The target is eukaryotic peptide chain release factor subunit 1.

Target sequence: MAEACRFETASSSPNMDVELWRVKKLIQSLDTARGNGTSMISLIIPQNGQLSIVNKMLTEEMGTAARIKSRVNRQSVQSAISSVQQRLKLYRTVPKNGLVIFCGTIITEEGKEKLINMDFEAYRPINRSLYHCDNKFHTELLRA

Starting minibinder: QPPLSLEYLRSIQYPDNLHFQLIFLFQDFLFEQREARREPSPENERRLAVLARRIEEVEEEIARQ

Predicted starting complex, target first:
């Protein structure tokens, strides 16, 4: 059974303040990222959420994405949804605090594109769900 | 993909923007952490330590701005 990764150091148990500070820095950095289309996915599954419901929603989102007229954007959105689906296959149940997934292609220096694909357990319990697929990441539920 | 060597991890060129560097360093750290849990080894621990140190350096540089 695969477990979600958390932001831990070699001495992480007594350094809870370091973990929180590190998560806040990551969140700040994610807020700066932008995509060129609508293929940046932010997904939060709350504690006690059901993976089957999320998988069904993503299958429906894949069908909706097939109707996107721009071939480049359609392919990017479908790829991002597929990446999220593959990440979810690593889990049998939702992690205790909830599961966070960010997946999408961001624009870096000089217009270069780079893929982000990360998933981790929330550092504190989250009891609301979130799904967006647009030109930025949505981090509001991870803020204090 | 496959685990990265210690020399490669120390030499990795990330984007010049520090916020993007931090994002990709965390992405690599989370990947290596999952791999280390699946197949624990001293090499996995060393790779995680290198990434953690690089993350700390970037976080400190961001804080100086």
């Amino acid at each position: 059974m695969a477990e979600a990764c958390r932001f831990e150091t070699a001495s992480s148990s007594p350094n809870m303040d370091v973990e929180l500070w590190r998560v806040k820095k990551l969140i700040q950095s994610l807020d700066t990222a932008r995509g060129n289309g609508t293929s940046m996915i932010s997904l939060i599954i709350p504690q006690n959420g059901q993976l089957s419901i999320v998988n069904k929603m993503l299958t429906e989102e894949m069908g909706t994405a097939a109707r996107i007229k721009s071939r480049v954007n359609r392919q990017s959105v479908q790829s991002a949804i597929s990446s999220v689906q593959q990440r979810l296959k690593l889990y049998r149940t939702v992690p205790k605090n909830g599961l966070v997934i960010f997946c999408g292609t961001i624009i870096t220096e000089e217009g270069k594109e780079k893929l982000i694909n990360m998933d981790f357990e929330a550092y504190r319990p989250i009891n609301r769900s979130l799904y967006h697929c647009d030109n930025k990441f949505h981090t509001e539920l991870l803020r204090a | 993909q496959p685990p990265l060597s210690l020399e490669y991890l120390r030499s990795i060129q990330y984007p010049d923007n520090l916020h993007f560097q931090l994002i990709f360093l965390f992405q690599d750290f989370l990947f290596e952490q999952r791999e280390a849990r699946r197949e624990p080894s001293p090499e996995n621990e060393r790779r995680l330590a290198v990434l953690a140190r690089r993350i700390e350096e970037v976080e400190e540089e961001i804080a100086r701005q």

Every structure and outcome here is computed, not measured.

We begin with F29H, E59P and I62R. Binder F29 has no lasting contact, E59 touches target W21 and K25 and salt-bridges R22, and binder I62 grazes target S29. Is predicted binding up, down or flat? Down. H29 only brushes target E8, while P59 and R62 lose touch. Proline probably both removes useful contacts and disturbs the binder's third helix. The starting design remains the parent, our best so far.

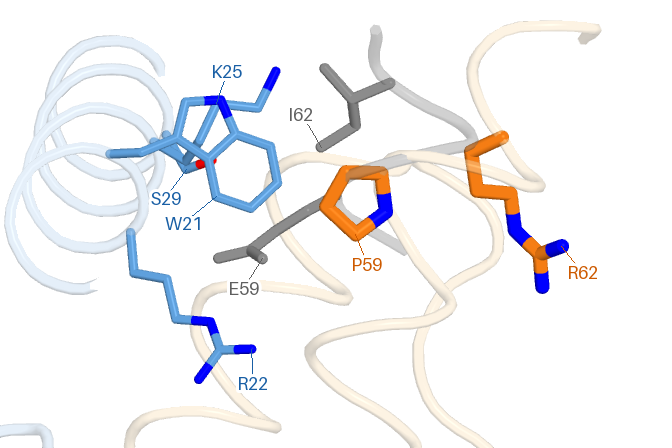
E59P and I62R near target W21, R22, K25 and S29, with old side chains gray, new ones orange and target residues blue. Only one of the repeated predictions is pictured each time, with dashes for its possible hydrogen bonds; only those that persist from model to model count as bonds in the text.

Binder loop residue N17 makes a backbone hydrogen bond with target E109, and binder E56 salt-bridges target R22. What do N17D, F29Y and E56D do to predicted binding? They leave it about unaltered, and the parent stays. Both aspartates preserve those interactions, which may explain the tolerance. Y29 bonds to the backbone of target E8 without evident net benefit.

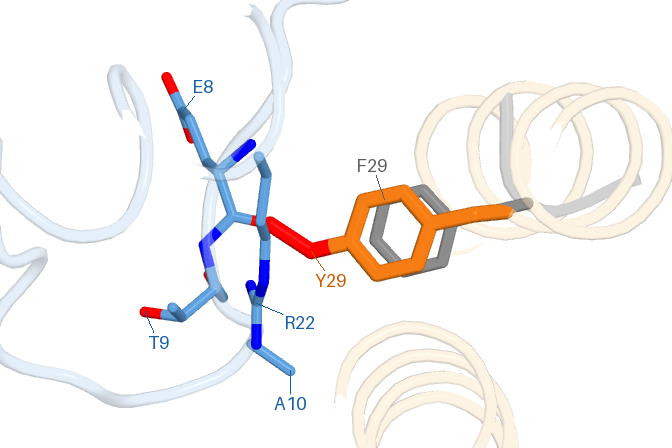
F29Y near target E8, T9 and A10.

Binder F24, in the second helix, rests against target I106, K114 and I116. Do N17D, F24L and F29Y make a stronger predicted binder than the parent? No, far weaker. L24 scarcely reaches target I116, D17 faces the like charge of target E109, and Y29 touches target F7. Since N17D and F29Y were just tolerated, suspicion falls on losing the ring at 24.

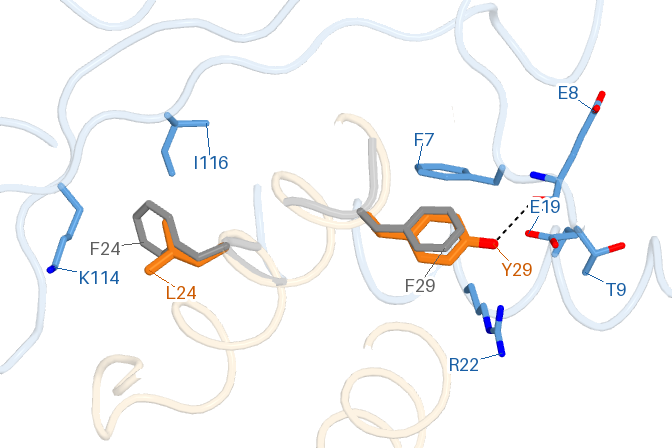
F24L and F29Y with target F7, E8, K114 and I116.

Binder R34 touches target C5 and L90, hydrogen-bonds to Y91 and salt-bridges D119, though it lies near positive R87. Which way does modelled binding go with F24Y, R34P and E59R? Far down, and the binder cannot be placed reliably. Proline within a helix and arginine beside target R22 are both plausible causes.

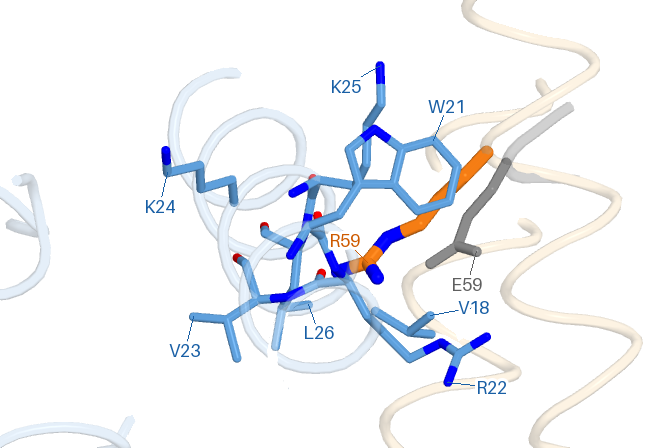
E59R overlaid on the parent's pose, near target W21, R22 and K25.

Binder F20 covers target A33, I106 and T108. What follows from N17R, F20R and R34W? Greatly reduced predicted binding, with no dependable arrangement. Tryptophan cannot reproduce arginine's salt bridge, but any of these replacements could contribute.

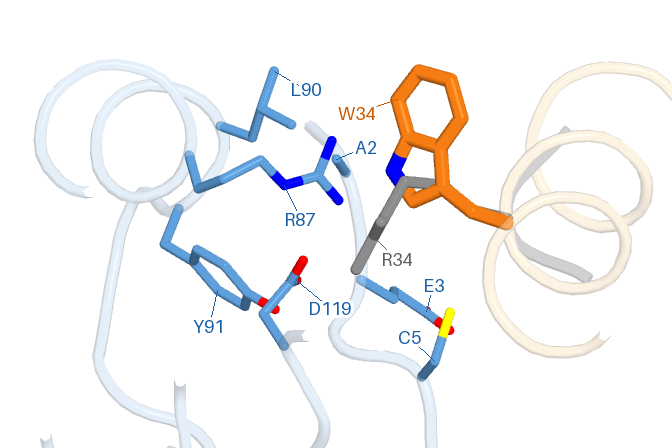
R34W among target C5, L90, Y91 and D119.

Binder P15 touches target K114, L22 lies against target K25 and S29, and I55 skims target R22. Are P15R, L22G and I55T expected to strengthen binding? No, they weaken it greatly. T55 meets target R22, but R15 and G22 lose contact, and the binder shifts, giving up its backbone bonds with target E109. Glycine may leave a gap and loosen the helix.

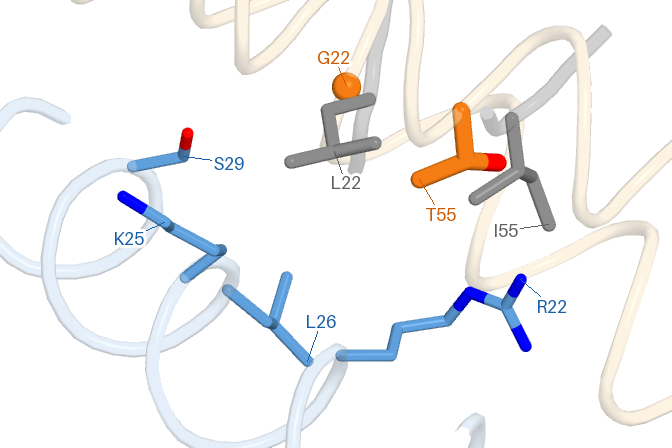
L22G and I55T facing target R22, K25, L26 and S29.

Binder I23 nestles among target S29, L30 and I116. After I23D, F29R and R34L, does computed binding rise, fall or hold? It falls steeply, leaving no trustworthy contacts to inspect. Burying aspartate against hydrophobic side chains is probably costly, and leucine cannot make the polar bonds of binder R34.

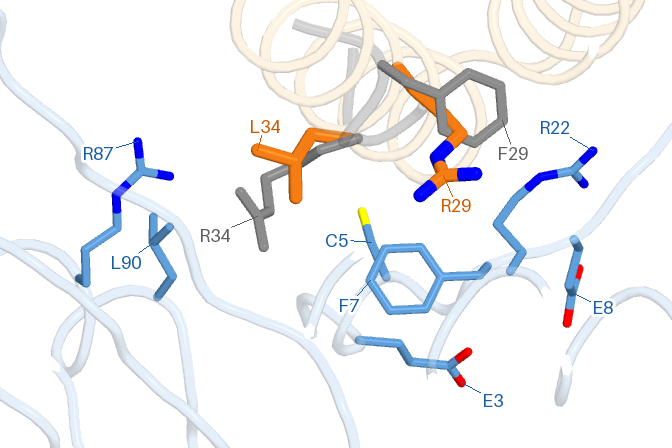
R34L and F29R overlaid on the parent's pose, near target C5, F7 and L90.

Binder H19 touches target T32 and hydrogen-bonds to S29, while binder F26 meets target F7 and L26. What is the predicted consequence of H19F, F26Y and R34G? Sharply reduced binding and an uncertain placement. Removing hydrogen-bonding side chains from both ends of the helix may be responsible.

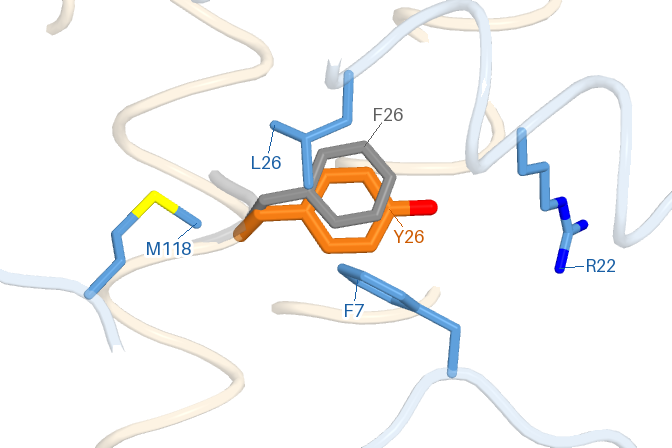
F26Y beside target F7, L26 and M118.

N17R, F20D and R34I revisit the contacts with target E109, I106 and D119, respectively. Is this a stronger predicted binder? No, much weaker. R17 bonds to target T32, but D20 sits near negative target E110, and I34 retains only target C5. Charge repulsion and the lost polar bonds at 34 are likely costs.

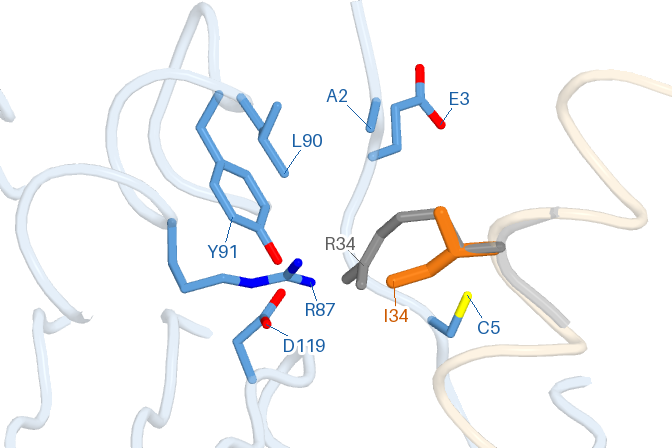
R34I near target C5, L90, Y91 and D119.

Binder Q33 touches target C5 and bonds to the backbone of R6. Is predicted binding up, down or flat after F26L, Q33V and E59K? Far down, with no settled pose. Leucine may fill less space than the ring did, and lysine brings positive charge toward target R22 and K25.

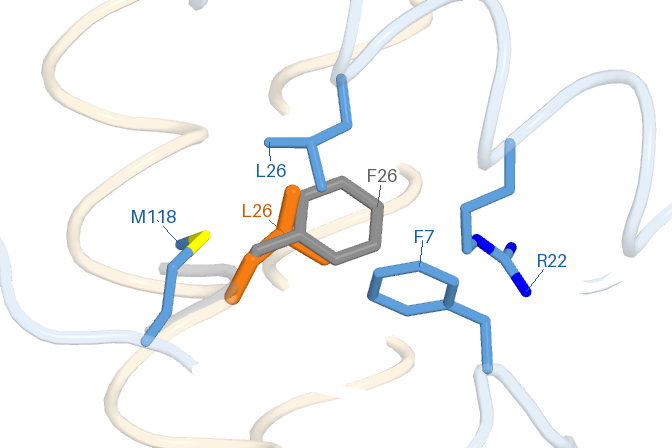
F26L overlaid on the parent's pose, beside target F7, L26 and M118.

F20D, F26I and Q33Y change the side chains facing target I106, L26 and C5, respectively. How does modelled binding respond? It is greatly reduced. Without a reliable structure, we can only suspect the added charge or the loss of the ring at 26.

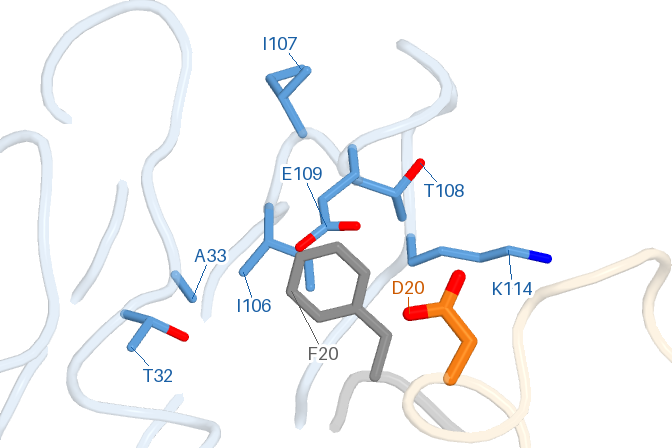
F20D near target A33, I106 and T108.

Binder D16 makes a backbone bond with target E109, and binder L30 touches target C5, F7 and F120. Do D16P, F20A and L30F give a stronger predicted binder? No, about equivalent, so the parent stays. P16 leans on target E109, A20 on target T108, and F30 on target L26, M118 and F120. Gains and losses could be cancelling.

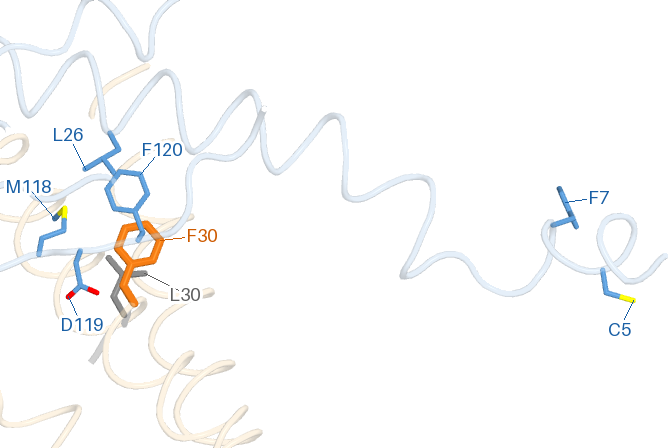
L30F among target L26, M118 and F120.

Now F20A comes with E39D and E45Q, at binder positions lacking regular target contact. Where does predicted binding go? It stays roughly flat, and nothing is kept. None of the new residues holds a contact, which suggests that the ring at 20 is dispensable despite its place in the interface.

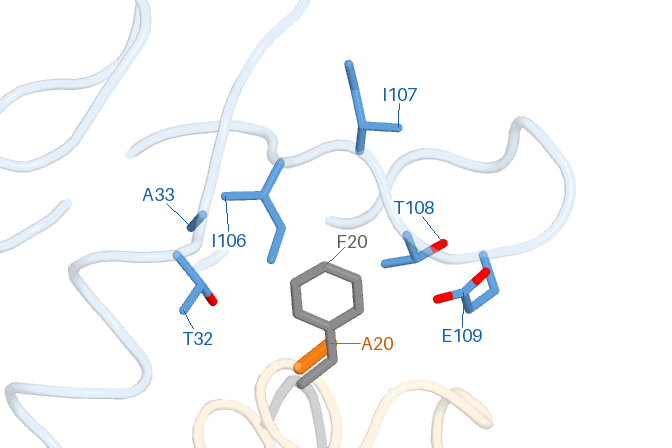
F20A beside target A33, I106 and T108.

F24N, F26L and I55M replace the rings against target I116 and L26 and a glancing contact with R22. What happens to computed binding? It is heavily reduced, and no clear pose emerges. Losing both rings probably removes too much hydrophobic contact.

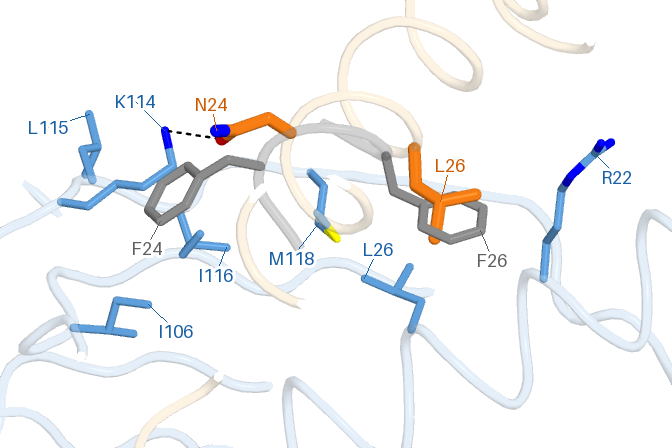
F26L and F24N with target L26, I106, K114 and I116.

F20L, I23Y and R34D alter the contacts with target I106, L30 and D119, respectively. Is stronger binding predicted? No, far weaker, with the placement unresolved. Tyrosine may crowd the space isoleucine filled, and aspartate may repel target D119.

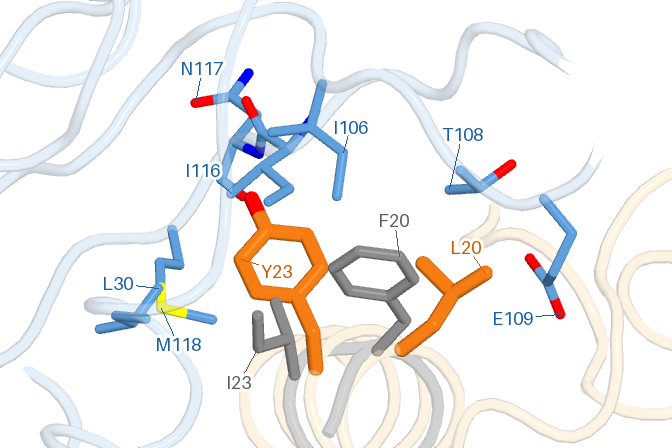
I23Y and F20L overlaid on the parent's pose, near target L30, I106 and I116.

N17D, F24Y and E56R affect the contacts with target E109, I116 and R22. Is expected binding up, down or flat? Far down, without a credible pose. Arginine would turn a salt bridge into repulsion, and the hydroxyl at 24 may suit its hydrophobic neighbors poorly. This step cannot separate those effects.

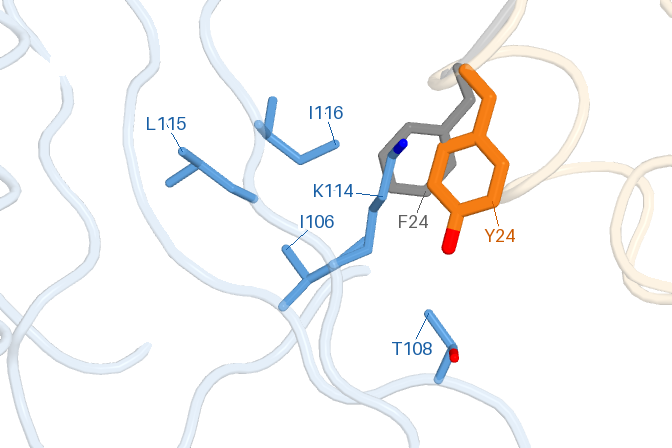
F24Y against target I106, K114 and I116.

Consider D16P, L30F and E59I, where the parent bonds to target E109, touches F120 and salt-bridges R22. What is the predicted effect? Enhanced binding, and this becomes the parent. P16 rests on target E109, F30 reaches target L26, M118 and F120, and I59 lies along target W21, R22 and K25. Isoleucine plausibly suits the tryptophan ring and the carbon stems of those basic residues. The earlier step with D16P and L30F also carried F20A, so we cannot credit E59I alone.

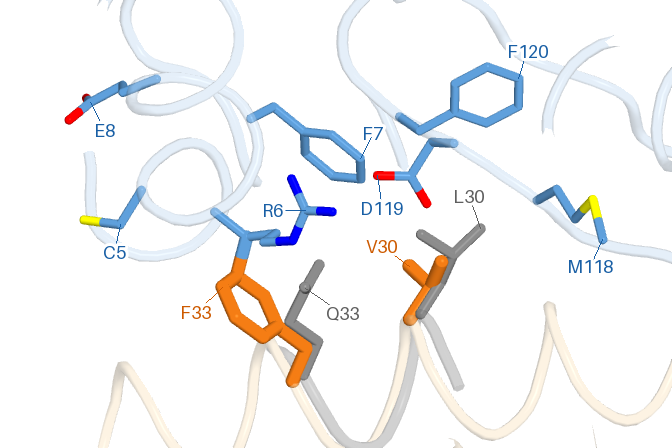
L30V and Q33F near target C5, F7 and F120.



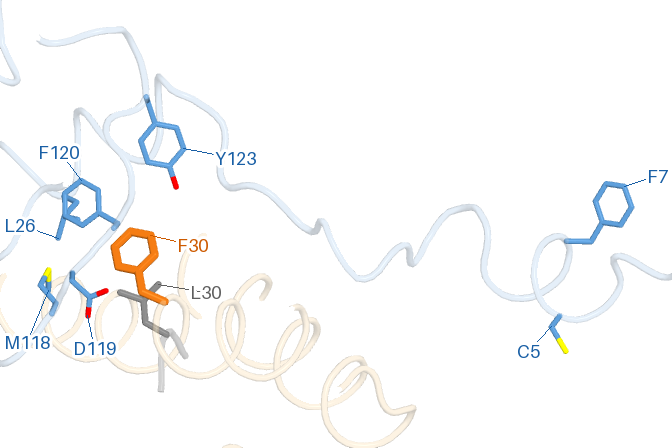
L30F with target L26, M118 and F120.

Just before that step comes one made on the starting design: P15Y, L30V and Q33F, replacing contacts with target K114, F120 and C5, respectively. Is it a stronger predicted binder than that design? No, far weaker, with no reliable placement, and it is not kept. Valine may be too short for the hydrophobic patch, though the two added rings could also matter.

In the new parent, binder F20 still covers target A33, I106 and T108, while binder Q33 and A52 have no persistent contact. With F20A, Q33R and A52I, is predicted binding up, down or flat? Up, and all three are kept. The binder shifts, and R33 salt-bridges target E19 and hydrogen-bonds to target Y123. A20 only grazes target I106 and T108, I52 brushes target R22, and binder F26 gains target V23. The new polar bonds are a likely explanation, although no variant isolates Q33R.

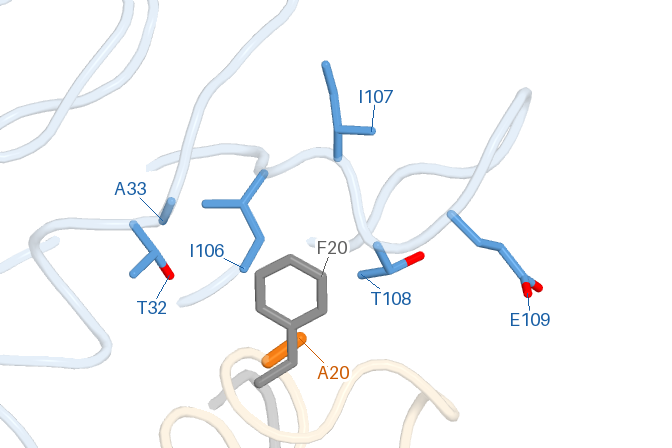
F20A near target A33, I106 and T108.

The best design overall carries D16P, F20A, L30F, Q33R, A52I and E59I: QPPLSLEYLRSIQYPPNLHAQLIFLFQDFFFERREARREPSPENERRLAVLIRRIEEVIEEIARQ

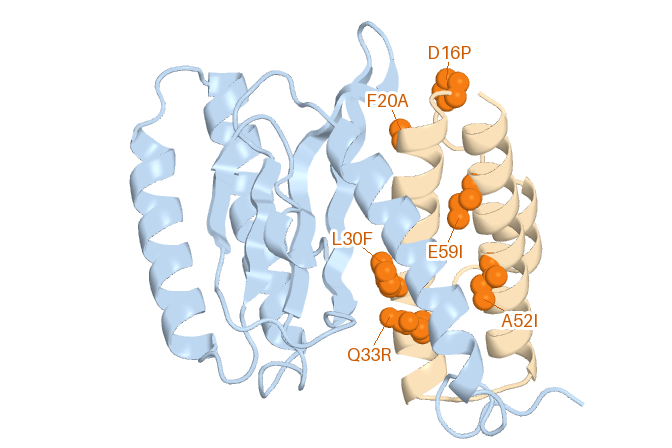
The final complex, with the target pale blue, the binder pale orange and side chains that differ from the start as orange spheres.

So what does this target want? The predictions favor a hydrophobic face on the binder's second helix: isoleucine at 23 against target L30 and I116, and phenylalanines at 24, 26 and 30 across target I106, I116, L26, M118 and F120. Polar residues complete that face, with H19 bonding to target S29, Q27 to the backbone of target N117, R33 to target E19 and Y123, and R34 to target Y91. On the third helix, they favor an acid at 56 for target R22 and isoleucine at 59 beside target W21. Binder position 20 can be small, and the loop accepts proline at 16.

The predictions disfavor designs that put proline or glycine in these helices, acid at 20 or 23, or positive charge at 56 or 59, and those that replace binder F24, F26 or R34. Because the replacements come in groups, each warning is an inference from the pattern across steps.